User: How does this 92-residue minibinder sit on its target, a bacterial host attachment protein?

Target: MNTPHFQMSKVIILVADASRARLLAVESPTGPLMELESLVNPAARLRQQDLSSDRQGRSFQSAGTGRSAMAETTTPKEQETAVFARELTQNLQERRKQGELEKLYVVAPPAFLGELRKHLGAEVASVVVAEIDKDYTRLDARELREKLPQYLK

Starting design: MRTRLTRIQRVARRGGDGRPSASFRISAYVRSRSRRRRRRLSATIRYSPDQTSARIRLYADGRPIGAYDLPEFEDPRDAREEAEEELEELAA

Modelled complex:
């Protein structure tokens, strides 16, 4: 009998930045954090040439300098960040649908937190208990636990 | 020709700080396709409840391209570093 396969509480802590994310849980409101899943957004990236320049997409391509206006609107890096944020929120939505997410703490630096908010659906947003605008992705689970409220309701 | 899990399990390769890392080739993934069109690579790591092992899944453009188990590590950070190293190797 696998007891418990330790039914963690359905409180999940998401700690993320644009490059990686960790989902953690606790067995009890005051207990230690345990890693559930991590997601890694890779260092290897599409080059700007592959997405924006080739062929220069616009009739003004003679101006490689048009890059200044176009690059400032949405860069390939920003697009990858948005894709990653969307993947994270899809993961959370799936957990919500499966009854595995009842309360969510979100820990992310301000810019990425804003990006996550753009993609949260109402069902996940309704269970966000707190947002902490710090980049704590480098803290181990014990260190991170100390940054969170002592009681994770 | 697939990469065997025993190769992965055996190579607690000496990283600079002692963390395990692995190098292998995913047999179902043929890298002969053009690398000039780089694909978005990503990975997920799902940890065992006792925090000592994990399953790593690799994706390109959201499609699975491989999966393997990391059978033993001391710190979940090592599993994340292993997945990052694998993605970097695939991207090279």
């Amino acid at each position: 009998m696998n007891t418990p396969h330790f039914q963690m509480s359905k409180v999940i802590i998401l700690v993320a930045d644009a490059s990686r994310a960790r989902l953690l849980a606790v067995e009890s409101p005051t207990g230690p954090l345990m890693e559930l899943e991590s997601l890694v957004n890779p260092a290897a990236r599409l080059r700007q040439q592959d997405l924006s320049s080739d062929r220069q997409g616009r009739s003004f391509q003679s101006a490689g300098t048009g890059r200044s206006a176009m690059a400032e609107t949405t860069t390939p890096k920003e697009q990858e960040t948005a894709v990653f944020a969307r993947e994270l929120t899809q993961n959370l939505q799936e957990r919500r649908k499966q009854g595995e997410l009842e309360k969510l703490y979100v820990v992310a630096p301000p810019a990425f937190l804003g990006e996550l908010r753009k993609h949260l659906g109402a069902e996940v947003a309704s269970v966000v208990v707190a947002e902490i605008d710090k980049d704590y992705t480098r803290l181990d689970a014990r260190e991170l636990r100390e940054k969170l409220p002592q009681y994770l309701k | 020709m697939r990469t065997r899990l025993t190769r992965i399990q055996r190579v607690a390769r000496r990283g600079g700080d002692g963390r395990p890392s692995a190098s292998f080739r995913i047999s179902a993934y043929v890298r002969s396709r053009s690398r000039r069109r780089r694909r978005r690579l990503s990975a997920t790591i799902r940890y065992s409840p006792d925090q000592t092992s994990a399953r790593i899944r690799l994706y390109a453009d959201g499609r699975p391209i491989g999966a393997y188990d990391l059978p033993e590590f001391e710190d979940p950070r090592d599993a994340r570093e292993e997945a990052e190293e694998e993605l970097e190797e695939l991207a090279a």

Advisor: The binder's first strand pairs with a target strand: Ala43, Ile45 and Tyr47 form backbone hydrogen bonds with target Val40, Ser38 and Leu36. Alongside, its second helix sets Arg80 and Glu84 against target Arg22 and Arg20. All structures and effects here come from comparing computational predictions, with nothing measured.

User: What does L41M+L87I do to the binder?

Advisor: Computed binding goes down sharply. Binder Leu87 rests on target Pro42, which binder Leu41 also grazes. Although both mutations are conservative, the design has no reliable placement, so contacts cannot explain the loss. The starting design remains the template, the best so far and the basis for further mutations.

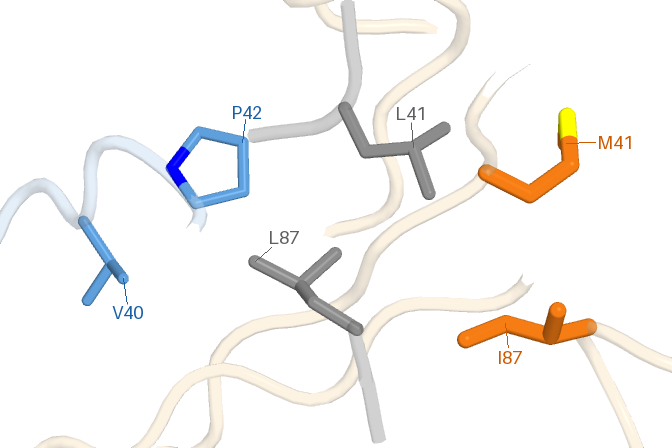
L41M+L87I is overlaid on the earlier pose, with old side chains gray, new ones orange, and target Val40 and Pro42 blue. In every panel, a dashed line is a polar contact in that particular model; the description keeps to bonds found in a majority of the models.

User: And A43L+R80V?

Advisor: It is predicted to bind far more weakly, with no dependable pose. Valine cannot keep binder Arg80's salt bridge to target Glu35, and leucine may crowd the strand pairing at target Val40. Either could be responsible.

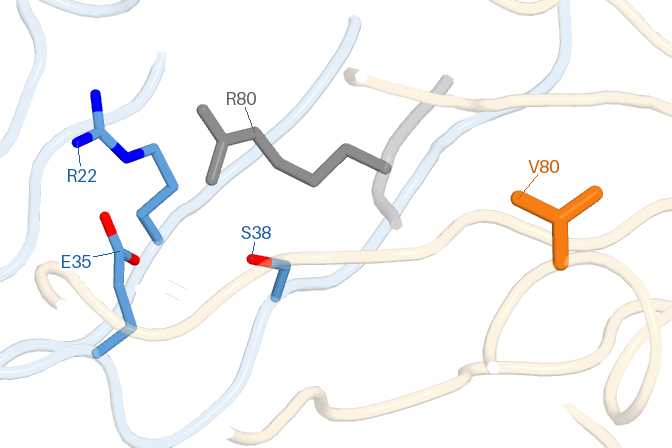
R80V is overlaid on the earlier pose near target Arg22, Glu35 and Ser38.

User: What about R80M+E88K?

Advisor: Computed binding is about unchanged, so the template stays. Binder Met80 lies against target Arg20, Arg22, Ser38 and Val40. Losing the bridge to target Glu35 may be offset by removing a positive charge beside target Arg22. Binder position 88 makes no lasting contact either way.

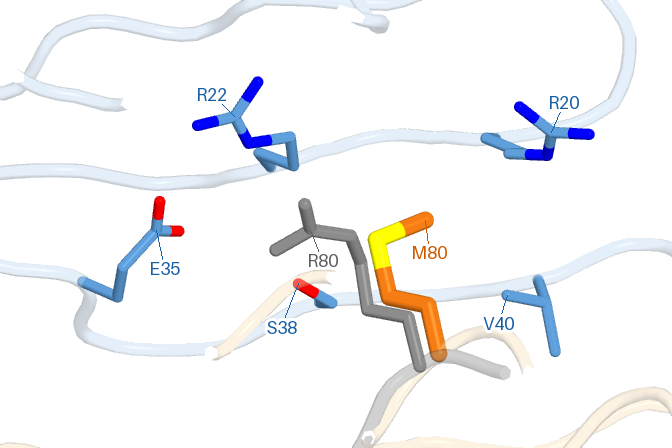
R80M appears with target Arg20, Arg22, Glu35, Ser38 and Val40.

User: How does L5P+S42R fare?

Advisor: It is predicted to bind more tightly and becomes the template. Binder Ser42 only brushes target Val40 and Pro42, whereas the long, positive arginine reaches target Glu87 and forms a salt bridge. That probably explains the gain, since binder position 5 has no stable contact, though neither mutation is tested alone.

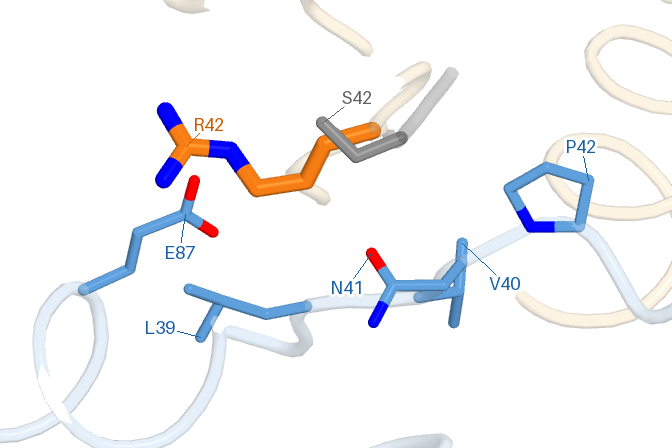
S42R appears with target Val40, Pro42 and Glu87.

User: What happens with R38L+R42D?

Advisor: Computed binding drops steeply, and the pose is uncertain. Binder Arg38 only skims target Arg45, so the likelier cause is binder Asp42, which replaces the partner of target Glu87 with a like charge.

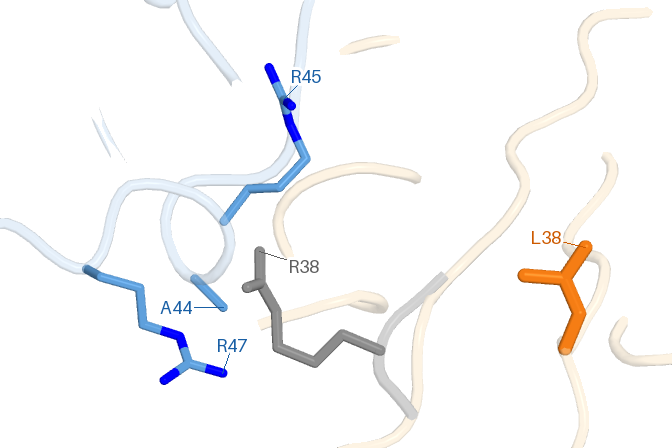
R38L is overlaid on the earlier pose near target Ala44, Arg45 and Arg47.

User: And R42P+E84L?

Advisor: The pair is predicted to diminish binding greatly, leaving no convincing pose. It removes the charges linking binder Arg42 to target Glu87 and binder Glu84 to target Arg20. Proline may also distort the pairing strand.

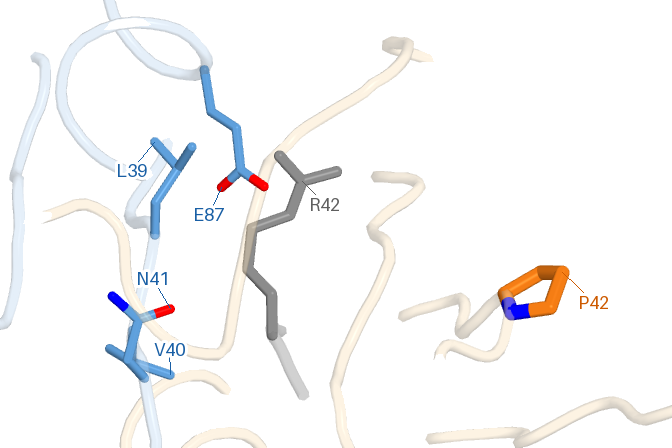
R42P is overlaid on the earlier pose near target Asn41 and Glu87.

User: What does R38W+A83F do?

Advisor: Computed binding goes far down, without a reliable placement. Binder Arg38 and Ala83 make only glancing contact with target Arg45 and Val40, respectively. Light contact need not mean spare room, and these aromatic rings may be too bulky.

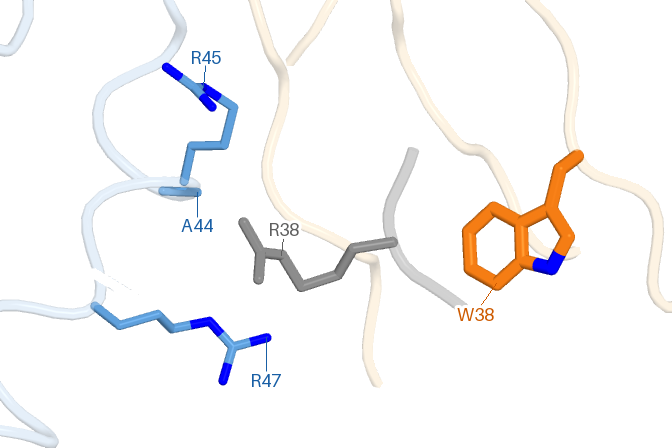
R38W is overlaid on the earlier pose near target Ala44, Arg45 and Arg47.

User: How about A22P+P49R?

Advisor: This is predicted to boost binding, and both mutations join the template. Binder Pro49 leans on target Phe6, while its replacement just reaches target Glu27 and Met34. Binder position 22 has no persistent contact. Proline might stiffen that loop, but the contacts don't explain the gain.

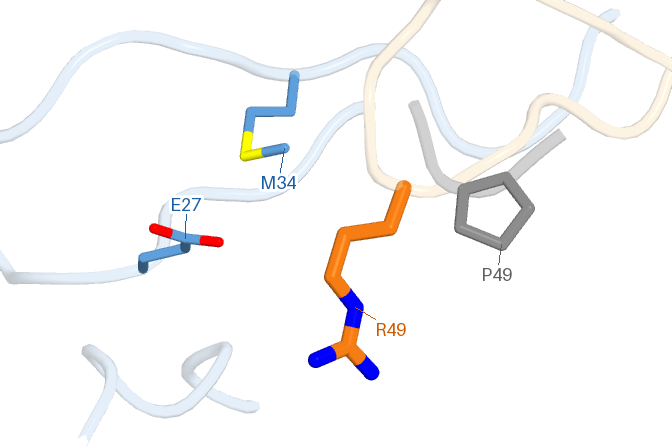
P49R appears near target Glu27 and Met34, with the old binder overlaid on the new pose.

User: And T44R+Q51M?

Advisor: The design is predicted to bind much more weakly and cannot be placed reliably. Binder Thr44 sits against target Leu39, where arginine may fit poorly. Binder Gln51 hydrogen-bonds to the backbone of target Glu35, a role methionine's side chain cannot fill.

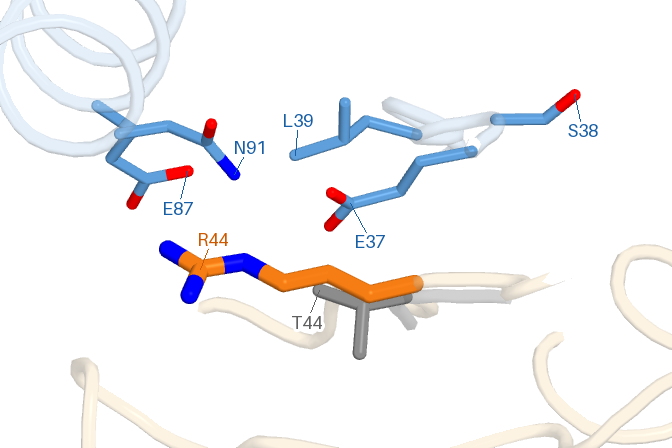
T44R appears with target Glu37, Leu39 and Glu87.

User: What comes of R49H+E84K?

Advisor: Computed binding falls a long way, with no trustworthy pose. Binder Arg49 has only marginal contacts, while binder Glu84 lies on target Val40. Lysine there may be repelled by nearby target Arg20 and Arg45.

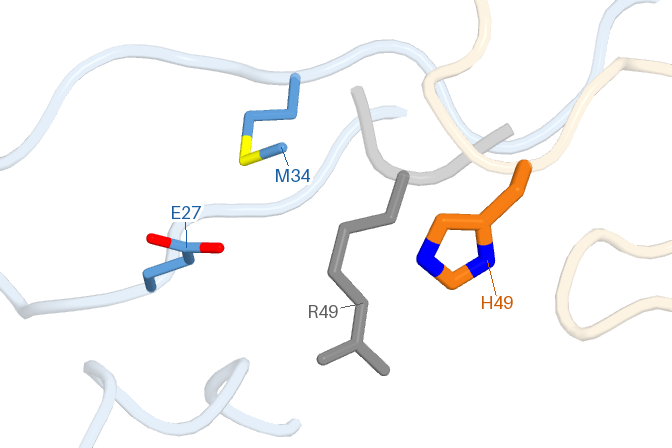
R49H is overlaid on the earlier pose near target Glu27 and Met34.

User: And R40K+E88Y?

Advisor: These are predicted to diminish binding severely, and the pose is unresolved. In this template, binder Arg40 forms a salt bridge with target Glu80, and binder Glu88 with target Arg45. Lysine keeps the charge with less reach, while tyrosine trades charge for bulk; either might matter.

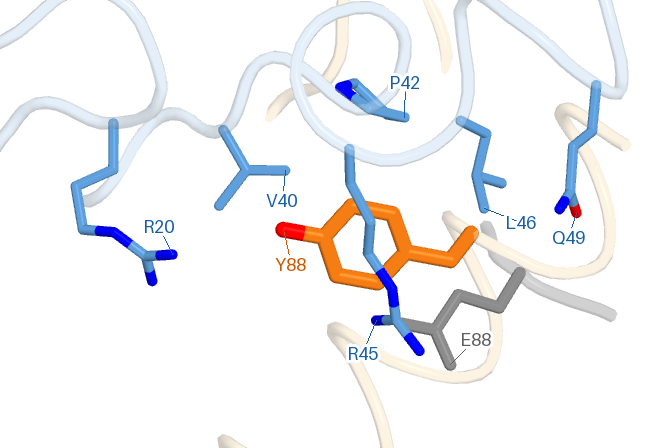
E88Y appears with target Pro42, Arg45 and Leu46.

User: How does R42Y+R46H compare?

Advisor: Computed binding goes down heavily. Binder Tyr42 loses arginine's salt bridge to target Glu87 and hydrogen bond to target Asn41. Binder His46 still touches target Glu37, but without a salt bridge. Although binder Arg40 picks up target Glu87, these acids seem to favor positive partners on the strand itself.

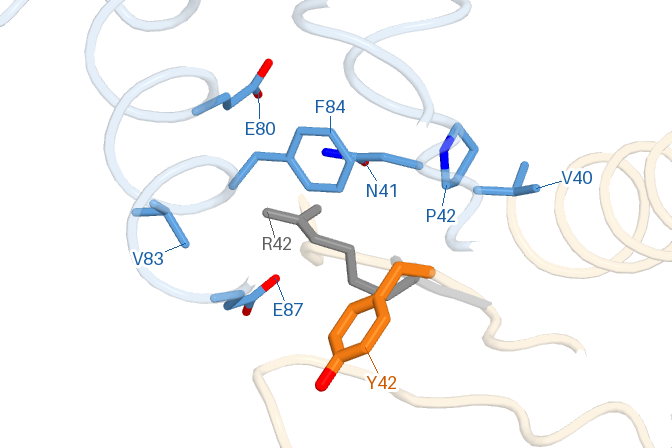
R42Y appears with target Asn41, Phe84 and Glu87.

User: What about Q51E+A91V?

Advisor: It is predicted to bind far more weakly, with no settled pose. Binder Glu51 would bring a negative charge beside target Glu35 and lose glutamine's hydrogen-bond donor. Valine could also crowd the spot where binder Ala91 meets target Leu46.

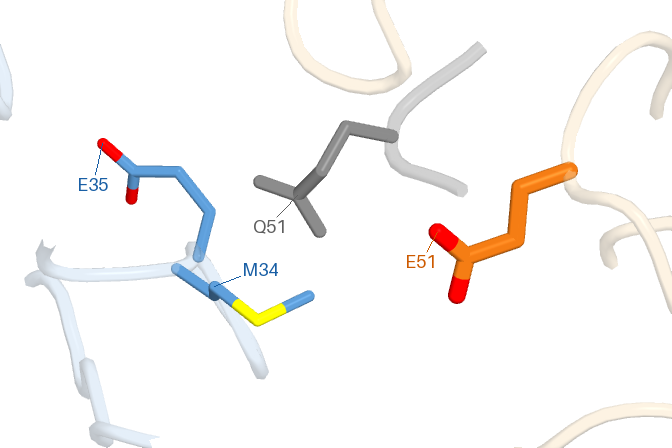
Q51E is overlaid on the earlier pose near target Met34 and Glu35.

User: And Y68E+R80Y?

Advisor: Computed binding goes down, and the pose shifts. Binder Tyr80 meets target Arg20 and Ser38 and hydrogen-bonds to target Arg22, but the bridge to target Glu35 is gone. Binder position 68 has no regular target contact, though glutamate there might disturb the fold.

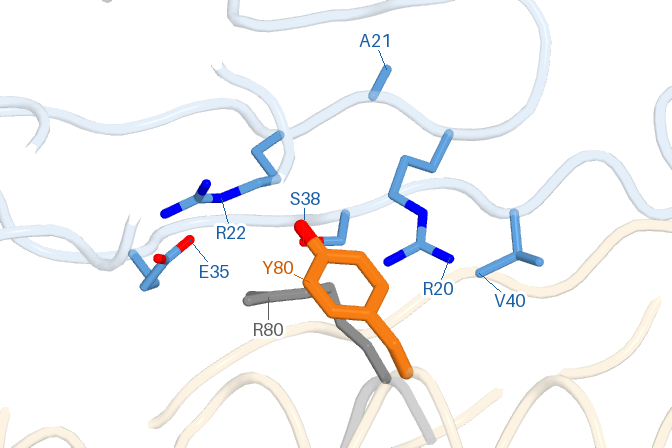
R80Y appears with target Arg20, Arg22, Glu35 and Ser38.

User: What does I45A+R46K do?

Advisor: It is predicted to diminish binding greatly. Binder Ala45 keeps the backbone hydrogen bond to target Ser38 but loses isoleucine's packing there. Binder Lys46 touches target Glu37 without arginine's salt bridge. Backbone pairing and a conserved charge appear insufficient.

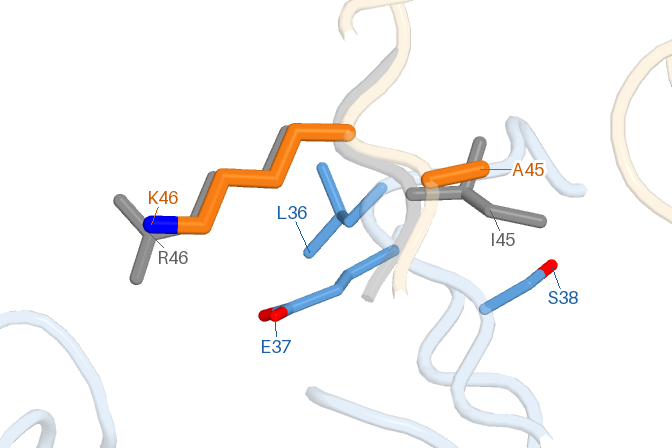
I45A+R46K appears with target Leu36, Glu37 and Ser38.

User: How about A43S+E88D?

Advisor: Computed binding holds roughly level, and the template stays. Binder Ser43 keeps the backbone bond to target Val40. The shorter binder Asp88 loses the salt bridge to target Arg45, suggesting that bridge is dispensable.

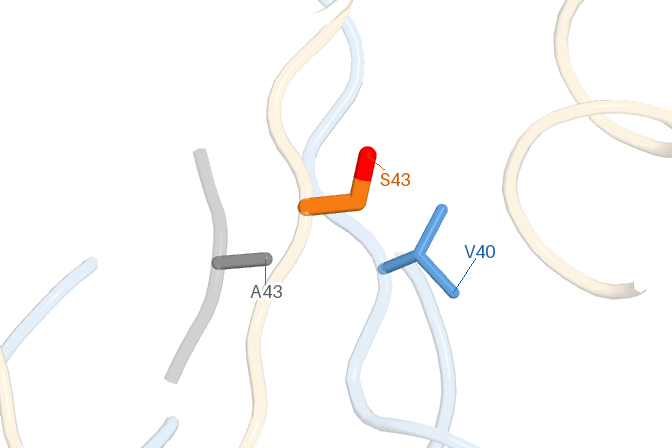
A43S appears with target Val40.

User: And R36A+R80I?

Advisor: Computed binding goes up, making this the template. Binder Ile80 nestles against target Arg20, Arg22 and Ser38, giving up the bridge to target Glu35 but removing a like-charge encounter. Binder Arg77 gains contact with target Leu139 and Asp140. Designs with valine, methionine or tyrosine at 80 bring no gain, so shape may matter beyond charge. Each carries another mutation, however, and R36A could contribute despite having no stable contact.

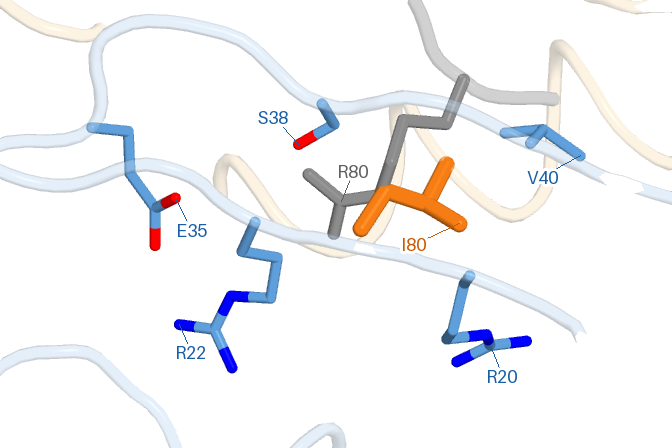
R80I appears with target Arg20, Arg22, Glu35 and Ser38.

User: What happens with R38Q+R77Y?

Advisor: The design is predicted to bind much more weakly, in a different pose. Binder Tyr77 merely grazes target Glu35, losing arginine's hydrogen bond to the backbone of target Arg138 and its contacts with target Leu139 and Asp140. Binder Gln38 now meets target Glu87, apparently without compensating.

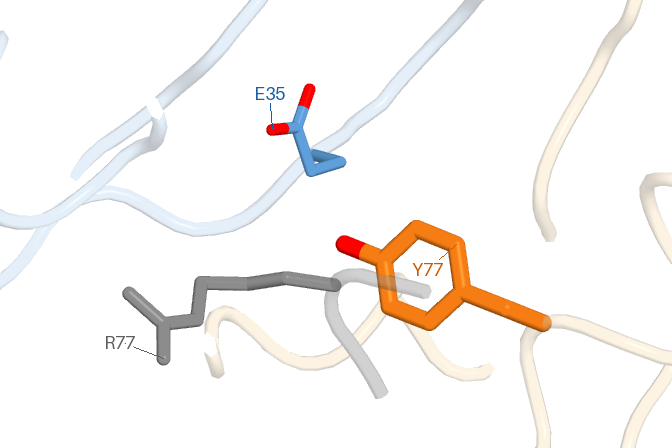
R77Y appears near target Glu35, with the old binder overlaid on the new pose.

User: Which design is best overall?

Advisor: The one carrying L5P+S42R, A22P+P49R and R36A+R80I, which is predicted to bind far more tightly than the start, with a confidently modelled interface.

Final design: MRTRPTRIQRVARRGGDGRPSPSFRISAYVRSRSRARRRRLRATIRYSRDQTSARIRLYADGRPIGAYDLPEFEDPRDAIEEAEEELEELAA

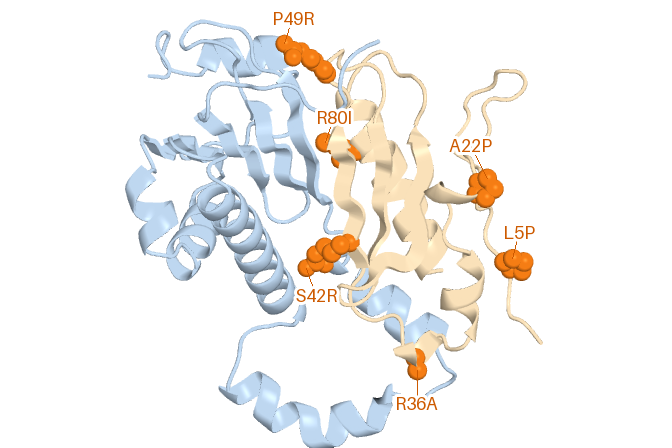
The whole final complex shows the target pale blue, the binder pale orange and the mutated side chains as orange spheres.

User: What does this target want from a binder?

Advisor: The predictions favor a strand paired along target Leu36 to Val40, with a small residue at binder position 43 and close packing from binder Thr44, Ile45 and Tyr47. They favor arginines at binder positions 40, 42 and 46, facing target Glu80, Glu87 and Glu37, and hydrogen bonds from binder Gln51 and Arg77 to the target's backbone. On the binder's helix, isoleucine at 80 and glutamate at 84 appear to suit the target's arginines.

They disfavor acids at binder positions 42 and 51, lysine at 84, proline in the pairing strand, trimming Ile45, and aromatics at 38, 42, 77 or 83. Because all mutations come in pairs, each single-position preference remains an inference.